# Mutations in an antibody Fv modelled against a Rhizobium DUF982 protein

Target, a DUF982 domain-containing protein from Rhizobium: MIIAVPSVVGSEDGSSVSGWLIVLVKRKQSVYTVTSAKDAVDLLFSDWPAHDGTPFIEAMEACEGVGKGTVTNEEAQFAFLAAAMDANVPFEFL

Starting Fv, numbered sequentially along each chain: VH: QVQLQESGPGLVKPSETLSLTCTVSGSSIDWDFWHWVRQPPGKGLEGLGVILLSGKAKYNSALMSRVTISKDNSKSQVSLKMSSLTAADTAVYYCARGESRGIMDVWGQGTTVTVSS VL: DIQMTQSPSSLSASLGDRVTISCSASQGISIYLNWYQQKPDGTVKLLIYYASRLQSGVPSRFSGSGSGTDYTLTISSLQPEDIATYYCQQGYNYPFTFGGGTKLEIK

The two are predicted to dock like this:
Amino acid sequence: MIIAVPSVVGSEDGSSVSGWLIVLVKRKQSVYTVTSAKDAVDLLFSDWPAHDGTPFIEAMEACEGVGKGTVTNEEAQFAFLAAAMDANVPFEFL
Amino acid sequence: QVQLQESGPGLVKPSETLSLTCTVSGSSIDWDFWHWVRQPPGKGLEGLGVILLSGKAKYNSALMSRVTISKDNSKSQVSLKMSSLTAADTAVYYCARGESRGIMDVWGQGTTVTVSS
Amino acid sequence: DIQMTQSPSSLSASLGDRVTISCSASQGISIYLNWYQQKPDGTVKLLIYYASRLQSGVPSRFSGSGSGTDYTLTISSLQPEDIATYYCQQGYNYPFTFGGGTKLEIK
Repeated sequence: MIIAVPSVVGSEDGSSVSGWLIVLVKRKQSVYTVTSAKDAVDLLFSDWPAHDGTPFIEAMEACEGVGKGTVTNEEAQFAFLAAAMDANVPFEFL
Repeated sequence: QVQLQESGPGLVKPSETLSLTCTVSGSSIDWDFWHWVRQPPGKGLEGLGVILLSGKAKYNSALMSRVTISKDNSKSQVSLKMSSLTAADTAVYYCARGESRGIMDVWGQGTTVTVSS
Repeated sequence: DIQMTQSPSSLSASLGDRVTISCSASQGISIYLNWYQQKPDGTVKLLIYYASRLQSGVPSRFSGSGSGTDYTLTISSLQPEDIATYYCQQGYNYPFTFGGGTKLEIK
């Protein structure tokens, strides 16, 4: 039921950079606004239905790789959305 | 070469609040997980909590009412506060850099905290 | 919370011996099992992550294996600098719990 507050996450520091499209992700009764790879990692860590399987692990690693400069935002979002599809987690682009 | 250095008081009285700081050199801290882990004398390692990329934290459920972990990206510092200390909180306290799946690949040297009257 | 059980709790072995330490989880943890070495001075190092992947800079005499609930750390030929306490730790679900440790001594 908690509505994500977009002004708190990703909207102020530029972490929503080119290559990452803002995506709304529905988890149970909550909607998360995922504006960056950081938002994605926190959601995967905190509120994901499955914690194993290749898509989940690849998403965690890809999104962490953005900060290390080894993965682009576009590649990381692709891996994150693949994990959402694998886990039957609904999403839509904003 | 990333280095982690814990600092804080070595002796603290019961009922007081412990404050520890982990200073990170050789890297910024905003794209890693940061853990606090402790080890009471003669016992094993116990995770206290982890701070996530966003700055939110998760805590060991046994301690969550007494523990606060925060970070300051501009100072490259991670902090631990623990309230209502007892003798059972006497331990070596470590900070550690985390990767995905709980991997703690760089550790500080640890700082000894003794809780005694 | 996932409980991690290590055995033995302590072990004495001769230089050159093959040493095996076991770690068992209270539920399946896939391969998300890490091993750490704590030297007598308190220094802690990551040895192995994801059950079997050797951390950079760790000697090849260390190896790990296992899946599901049962995991093993092996030292193929014990060296003097391997005197330490070894901990397993699961990375499957938070809290990322540790085993009780295995103290390794040289005879």

All structures and outcomes here came from computational prediction, not from experiment.

1. Heavy S54T altered a CDR-H2 serine that hydrogen-bonded to target D42 through both backbone and side chain. Modelled in complex with the target, the variant was seemingly a stronger binder, and it became the running best. Threonine kept both bonds and also packed against target K38 and D42, suggesting that its methyl group added contact without displacing the hydroxyl.

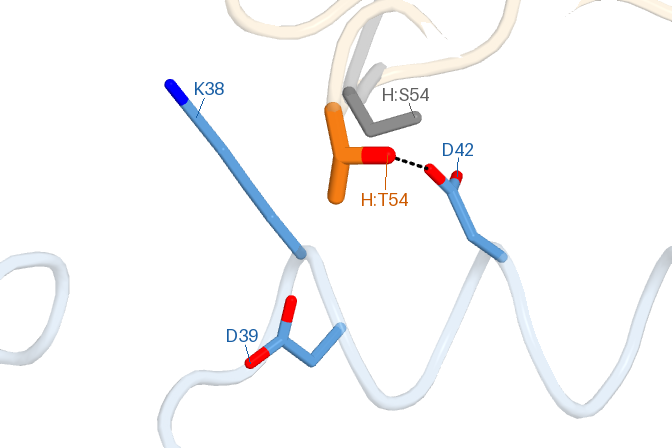
Heavy S54T with target K38, D39 and D42, showing the old side chain in gray, the new in orange and target residues in blue. Dashes in these pictures mark polar contacts in a single prediction; the discussion ignores those that don't recur across predictions.

2. Heavy L52I replaced a CDR-H2 leucine lying against target D42 and F45. It was predicted to bind more weakly than the running best and was dropped. Isoleucine touched the same residues, but heavy L53 and T54 lost their hydrogen bonds to D42. Branching nearer the backbone may have shifted the loop.

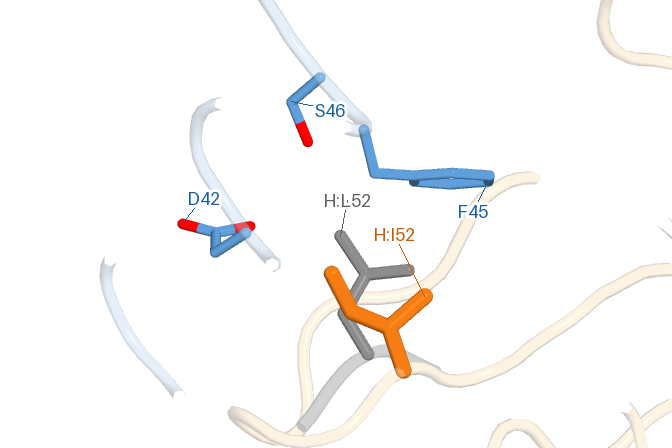
Heavy L52I with target D42, F45 and S46.

3. Light Y94F removed the hydroxyl from a CDR-L3 tyrosine that grazed target F45. The mutation left predicted binding essentially unchanged and was not kept. Phenylalanine made no consistent target contact, so this position probably contributed little.

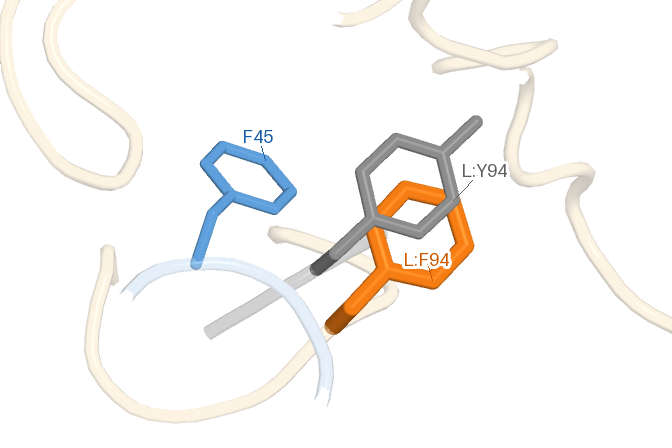
Light Y94F with target F45.

4. Light F96T replaced a CDR-L3 ring that rested on target F45. Compared with the running best, the variant showed a loss of predicted affinity and was set aside. Threonine made no lasting contact, and heavy V50 and K58 also came away from F45. The ring likely supported a hydrophobic pocket shared by both chains.

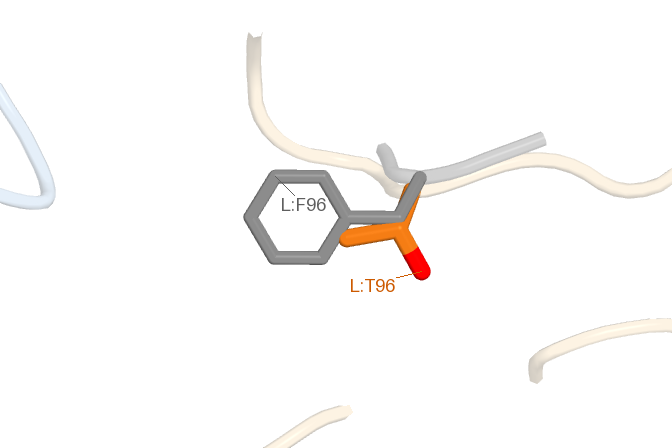
Light F96T, with the old binder overlaid on the new pose and no target residue near enough to draw.

5. Heavy L53S + heavy S100I + light Y92H spanned three loops. L53 had packed on target K38 and V41 and made a backbone hydrogen bond to D42, S100 had hydrogen-bonded to target E64, and Y92 had touched target H51. Predicted binding dropped sharply, and the design was discarded. No reliable pose emerged. Losing the leucine's packing or the serine's hydroxyl could have mattered, but neither was tested alone.

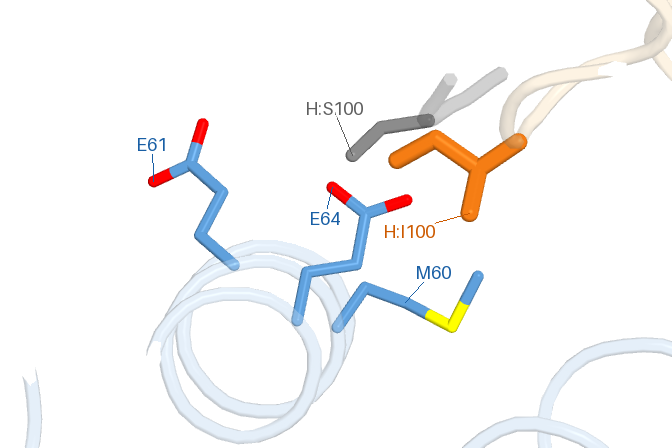
Heavy S100I with target M60, E61 and E64.

6. Heavy L52Y + heavy K58L + light Y92F changed residues that contacted target D42 and F45, F45, and H51, respectively. In the model, the combination was strongly affinity-reducing, and it was not kept. The complex could not be placed with confidence, so contacts offered no way to apportion the loss.

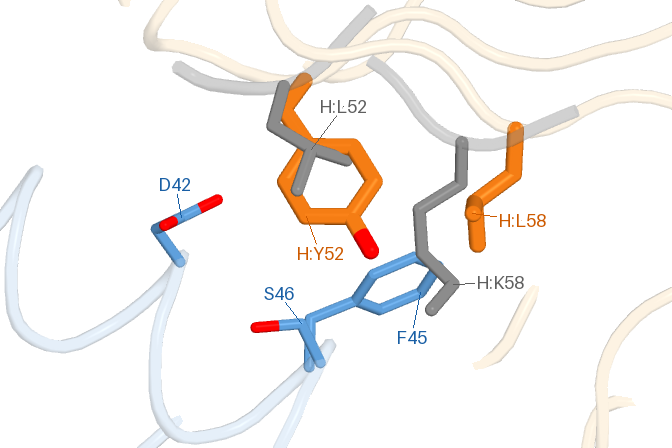
Heavy L52Y + heavy K58L with target D42, F45 and S46.

7. Heavy F33L + heavy L52R + heavy S100D replaced the CDR-H1 ring on target V41 and F45, the leucine on D42 and F45, and the serine bonded to E64. The modelled variant appeared to be a much weaker binder and was dropped. Its pose was uncertain. A smaller side chain at 33, a charge beside F45 and a carboxylate facing E64 were all plausible causes.

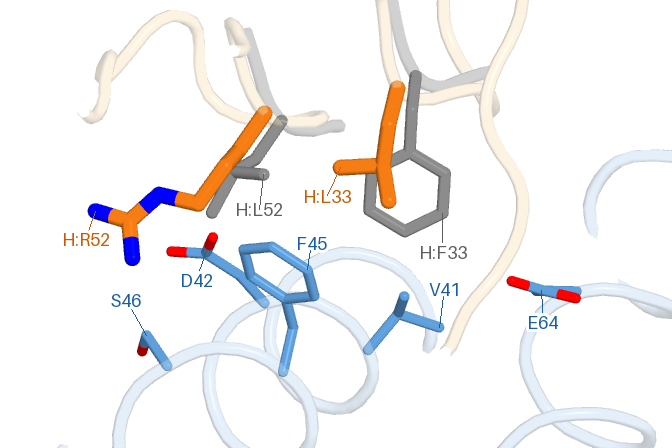
Heavy L52R + heavy F33L with target V41, D42, F45, S46 and E64.

8. Heavy F33M + heavy L53A + light F96L altered three hydrophobic contacts: F33 with target V41 and F45, L53 with K38 and V41, and F96 with F45. The variant was predicted to bind far more weakly than the running best and was discarded. M33 retained only F45, A53 retained only K38 and lost the backbone bond to D42, and L96 had no stable contact. Together, the mutations probably left too little cover over V41 and F45.

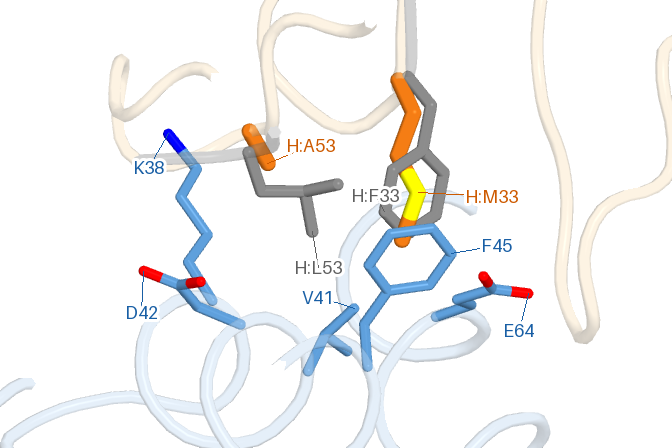
Heavy F33M + heavy L53A with target K38, V41, D42, F45 and E64.

9. Heavy T54Y replaced the threonine that packed against target K38 and hydrogen-bonded to D42. It greatly weakened predicted binding and was not retained. No dependable pose was obtained. Tyrosine carries its hydroxyl much farther out than serine or threonine does, and was probably too large to bond to D42 in the same way.

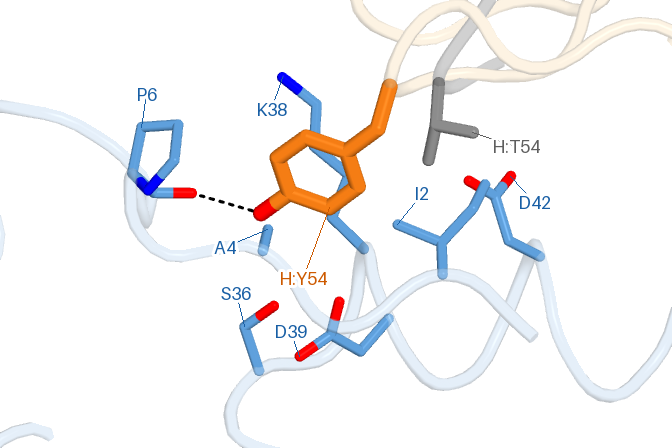
Heavy T54Y with nearby target residues, including S36, K38, D39 and D42.

10. Heavy L52Y, now alone, replaced the leucine against target D42 and F45. Relative to the running best, it showed a large loss of predicted affinity and was dropped. The pose was again unresolved, so this mutation could by itself account for the result of design 6. Taken with L52I, it suggested a snug site suited to leucine's shape.

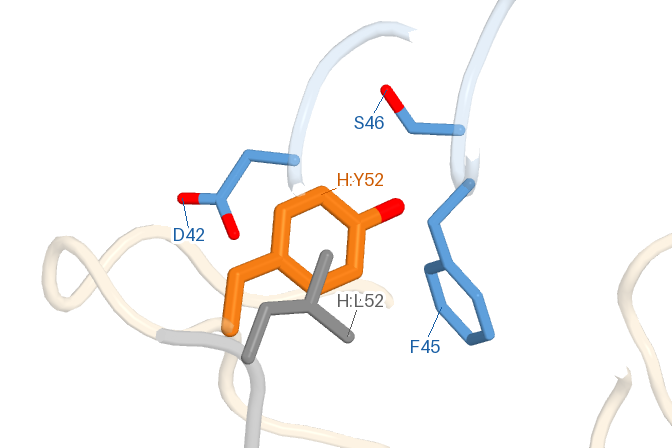
Heavy L52Y with target D42, F45 and S46.

11. Heavy D30L + heavy V50L + light Y92F changed the CDR-H1 aspartate salt-bridged to target K38, a CDR-H2 valine on F45 and the tyrosine on H51. Modelled binding fell steeply, and the running best stood. L30 only brushed K38, L50 still met F45, and F92 made a backbone hydrogen bond to H51 and packed on target D52. The lost salt bridge was a likely contributor, though it was not isolated.

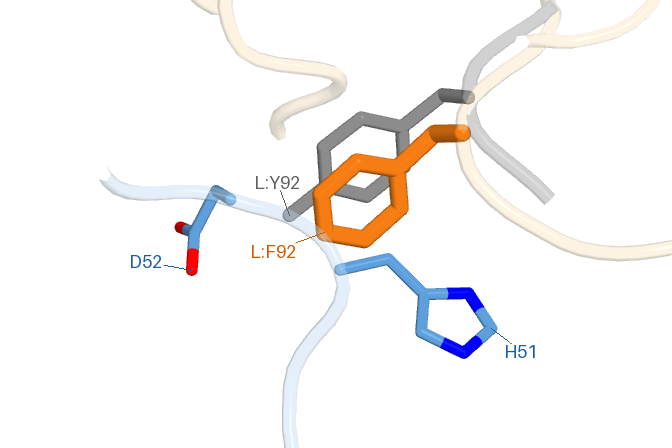
Light Y92F with target H51 and D52.

12. Heavy K58M replaced a CDR-H2 lysine that lay against target F45. The mutation was computed to be strongly affinity-enhancing, and the variant became the running best. Methionine packed on both F45 and S46, and further packing appeared between heavy D30 and target K38, light I31 and target I57, and light Y92 and target D52. A flexible, uncharged chain probably suited the aromatic surface better. Leucine here, in design 6, could not be judged because it accompanied L52Y.

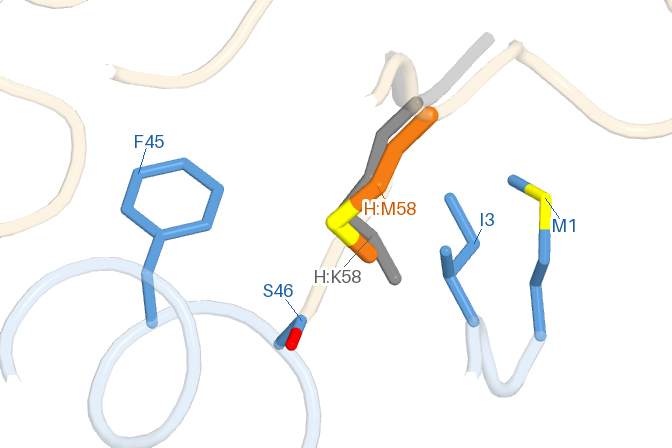
Heavy K58M with target M1, I3, F45 and S46.

13. Heavy D30Y replaced the aspartate that packed against target K38 and formed a salt bridge with it. In the modelled complex, the variant seemed a weaker binder and was not kept. Tyrosine reached target E12, D13 and G14 and hydrogen-bonded to K38, but this wider contact apparently did not make up for the charge pair.

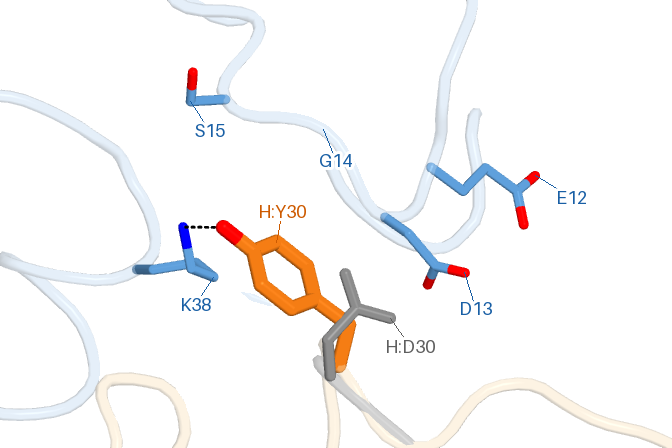
Heavy D30Y with target E12, D13, G14, S15 and K38.

14. Heavy D30E + light Y92W + light Y94D changed the partner of target K38, the ring on target H51 and D52, and a tyrosine that now skimmed target M1. The variant and the running best were predicted to bind about equally, so nothing was carried forward. E30 preserved the salt bridge. W92 covered the same residues, trading a hydrogen bond to D52 for a backbone bond to H51, while D94 made no regular contact. The main interactions seemed conserved, although opposing effects could have cancelled.

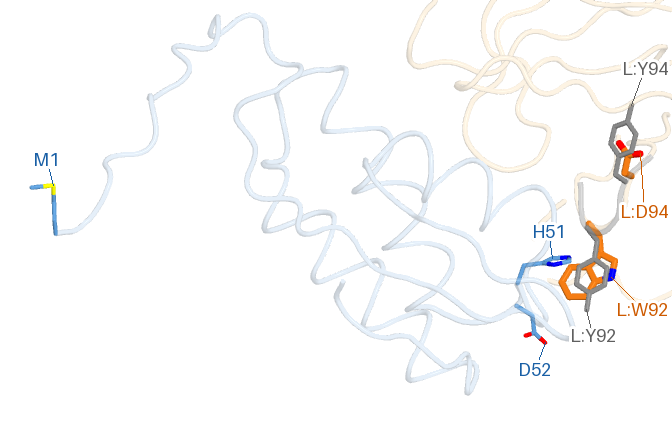
Light Y92W + light Y94D with target M1, H51 and D52.

15. Heavy E99N + light I31S + light N93S altered three loops. E99, in CDR-H3, had formed a salt bridge with target K68 but sat near the like-charged E64. I31, in CDR-L1, had packed on target I57, and N93, in CDR-L3, had grazed H51. Predicted binding rose, and all three mutations were kept. N99 only brushed E64, S31 lost steady contact and S93 packed on H51. Heavy S100 gained contact with target M60, heavy R101 switched its hydrogen bond from the backbone of target F45 to that of H51, and light S30 bonded to target D52. Relief of repulsion at E64 may have helped, but no single mutation could be credited.

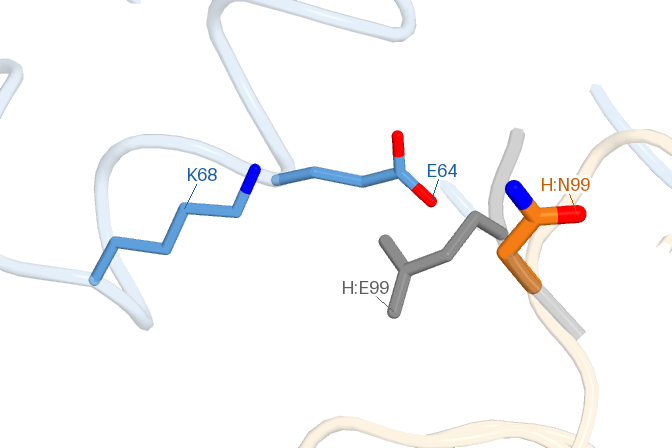
Heavy E99N with target E64 and K68.

The best design overall carried heavy S54T + K58M + E99N and light I31S + N93S. Its interface was modelled with confidence, and it was predicted to bind far better than the starting Fv.

Final sequence: VH: QVQLQESGPGLVKPSETLSLTCTVSGSSIDWDFWHWVRQPPGKGLEGLGVILLTGKAMYNSALMSRVTISKDNSKSQVSLKMSSLTAADTAVYYCARGNSRGIMDVWGQGTTVTVSS VL: DIQMTQSPSSLSASLGDRVTISCSASQGISSYLNWYQQKPDGTVKLLIYYASRLQSGVPSRFSGSGSGTDYTLTISSLQPEDIATYYCQQGYSYPFTFGGGTKLEIK

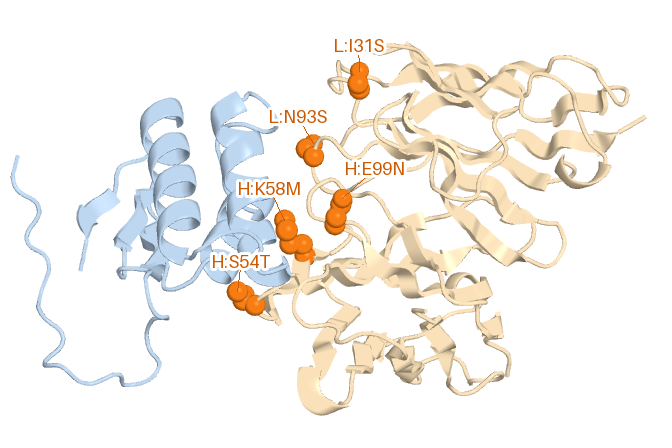
The final complex, with the target in pale blue, the binder in pale orange and side chains differing from the start as orange spheres.

The predictions favored a hydrophobic cradle around target V41 and F45, formed by heavy F33, V50, L52, L53 and M58 and light F96. Within it, they preferred leucine at heavy 52, methionine over lysine at heavy 58 and an aromatic ring at light 96. Target D42 was best served by a small hydroxyl residue at heavy 54, especially threonine, and target K38 by an acidic residue at heavy 30. Near target E64, the best design had a hydrogen-bonding serine at heavy 100 and a neutral residue at heavy 99, although neither was tested separately. An aromatic residue at light 92 covered target H51 and D52, while light 94 appeared tolerant. The predictions disfavored bulky rings at heavy 52 or 54, thinning the packing around F45, and giving up the K38 salt bridge.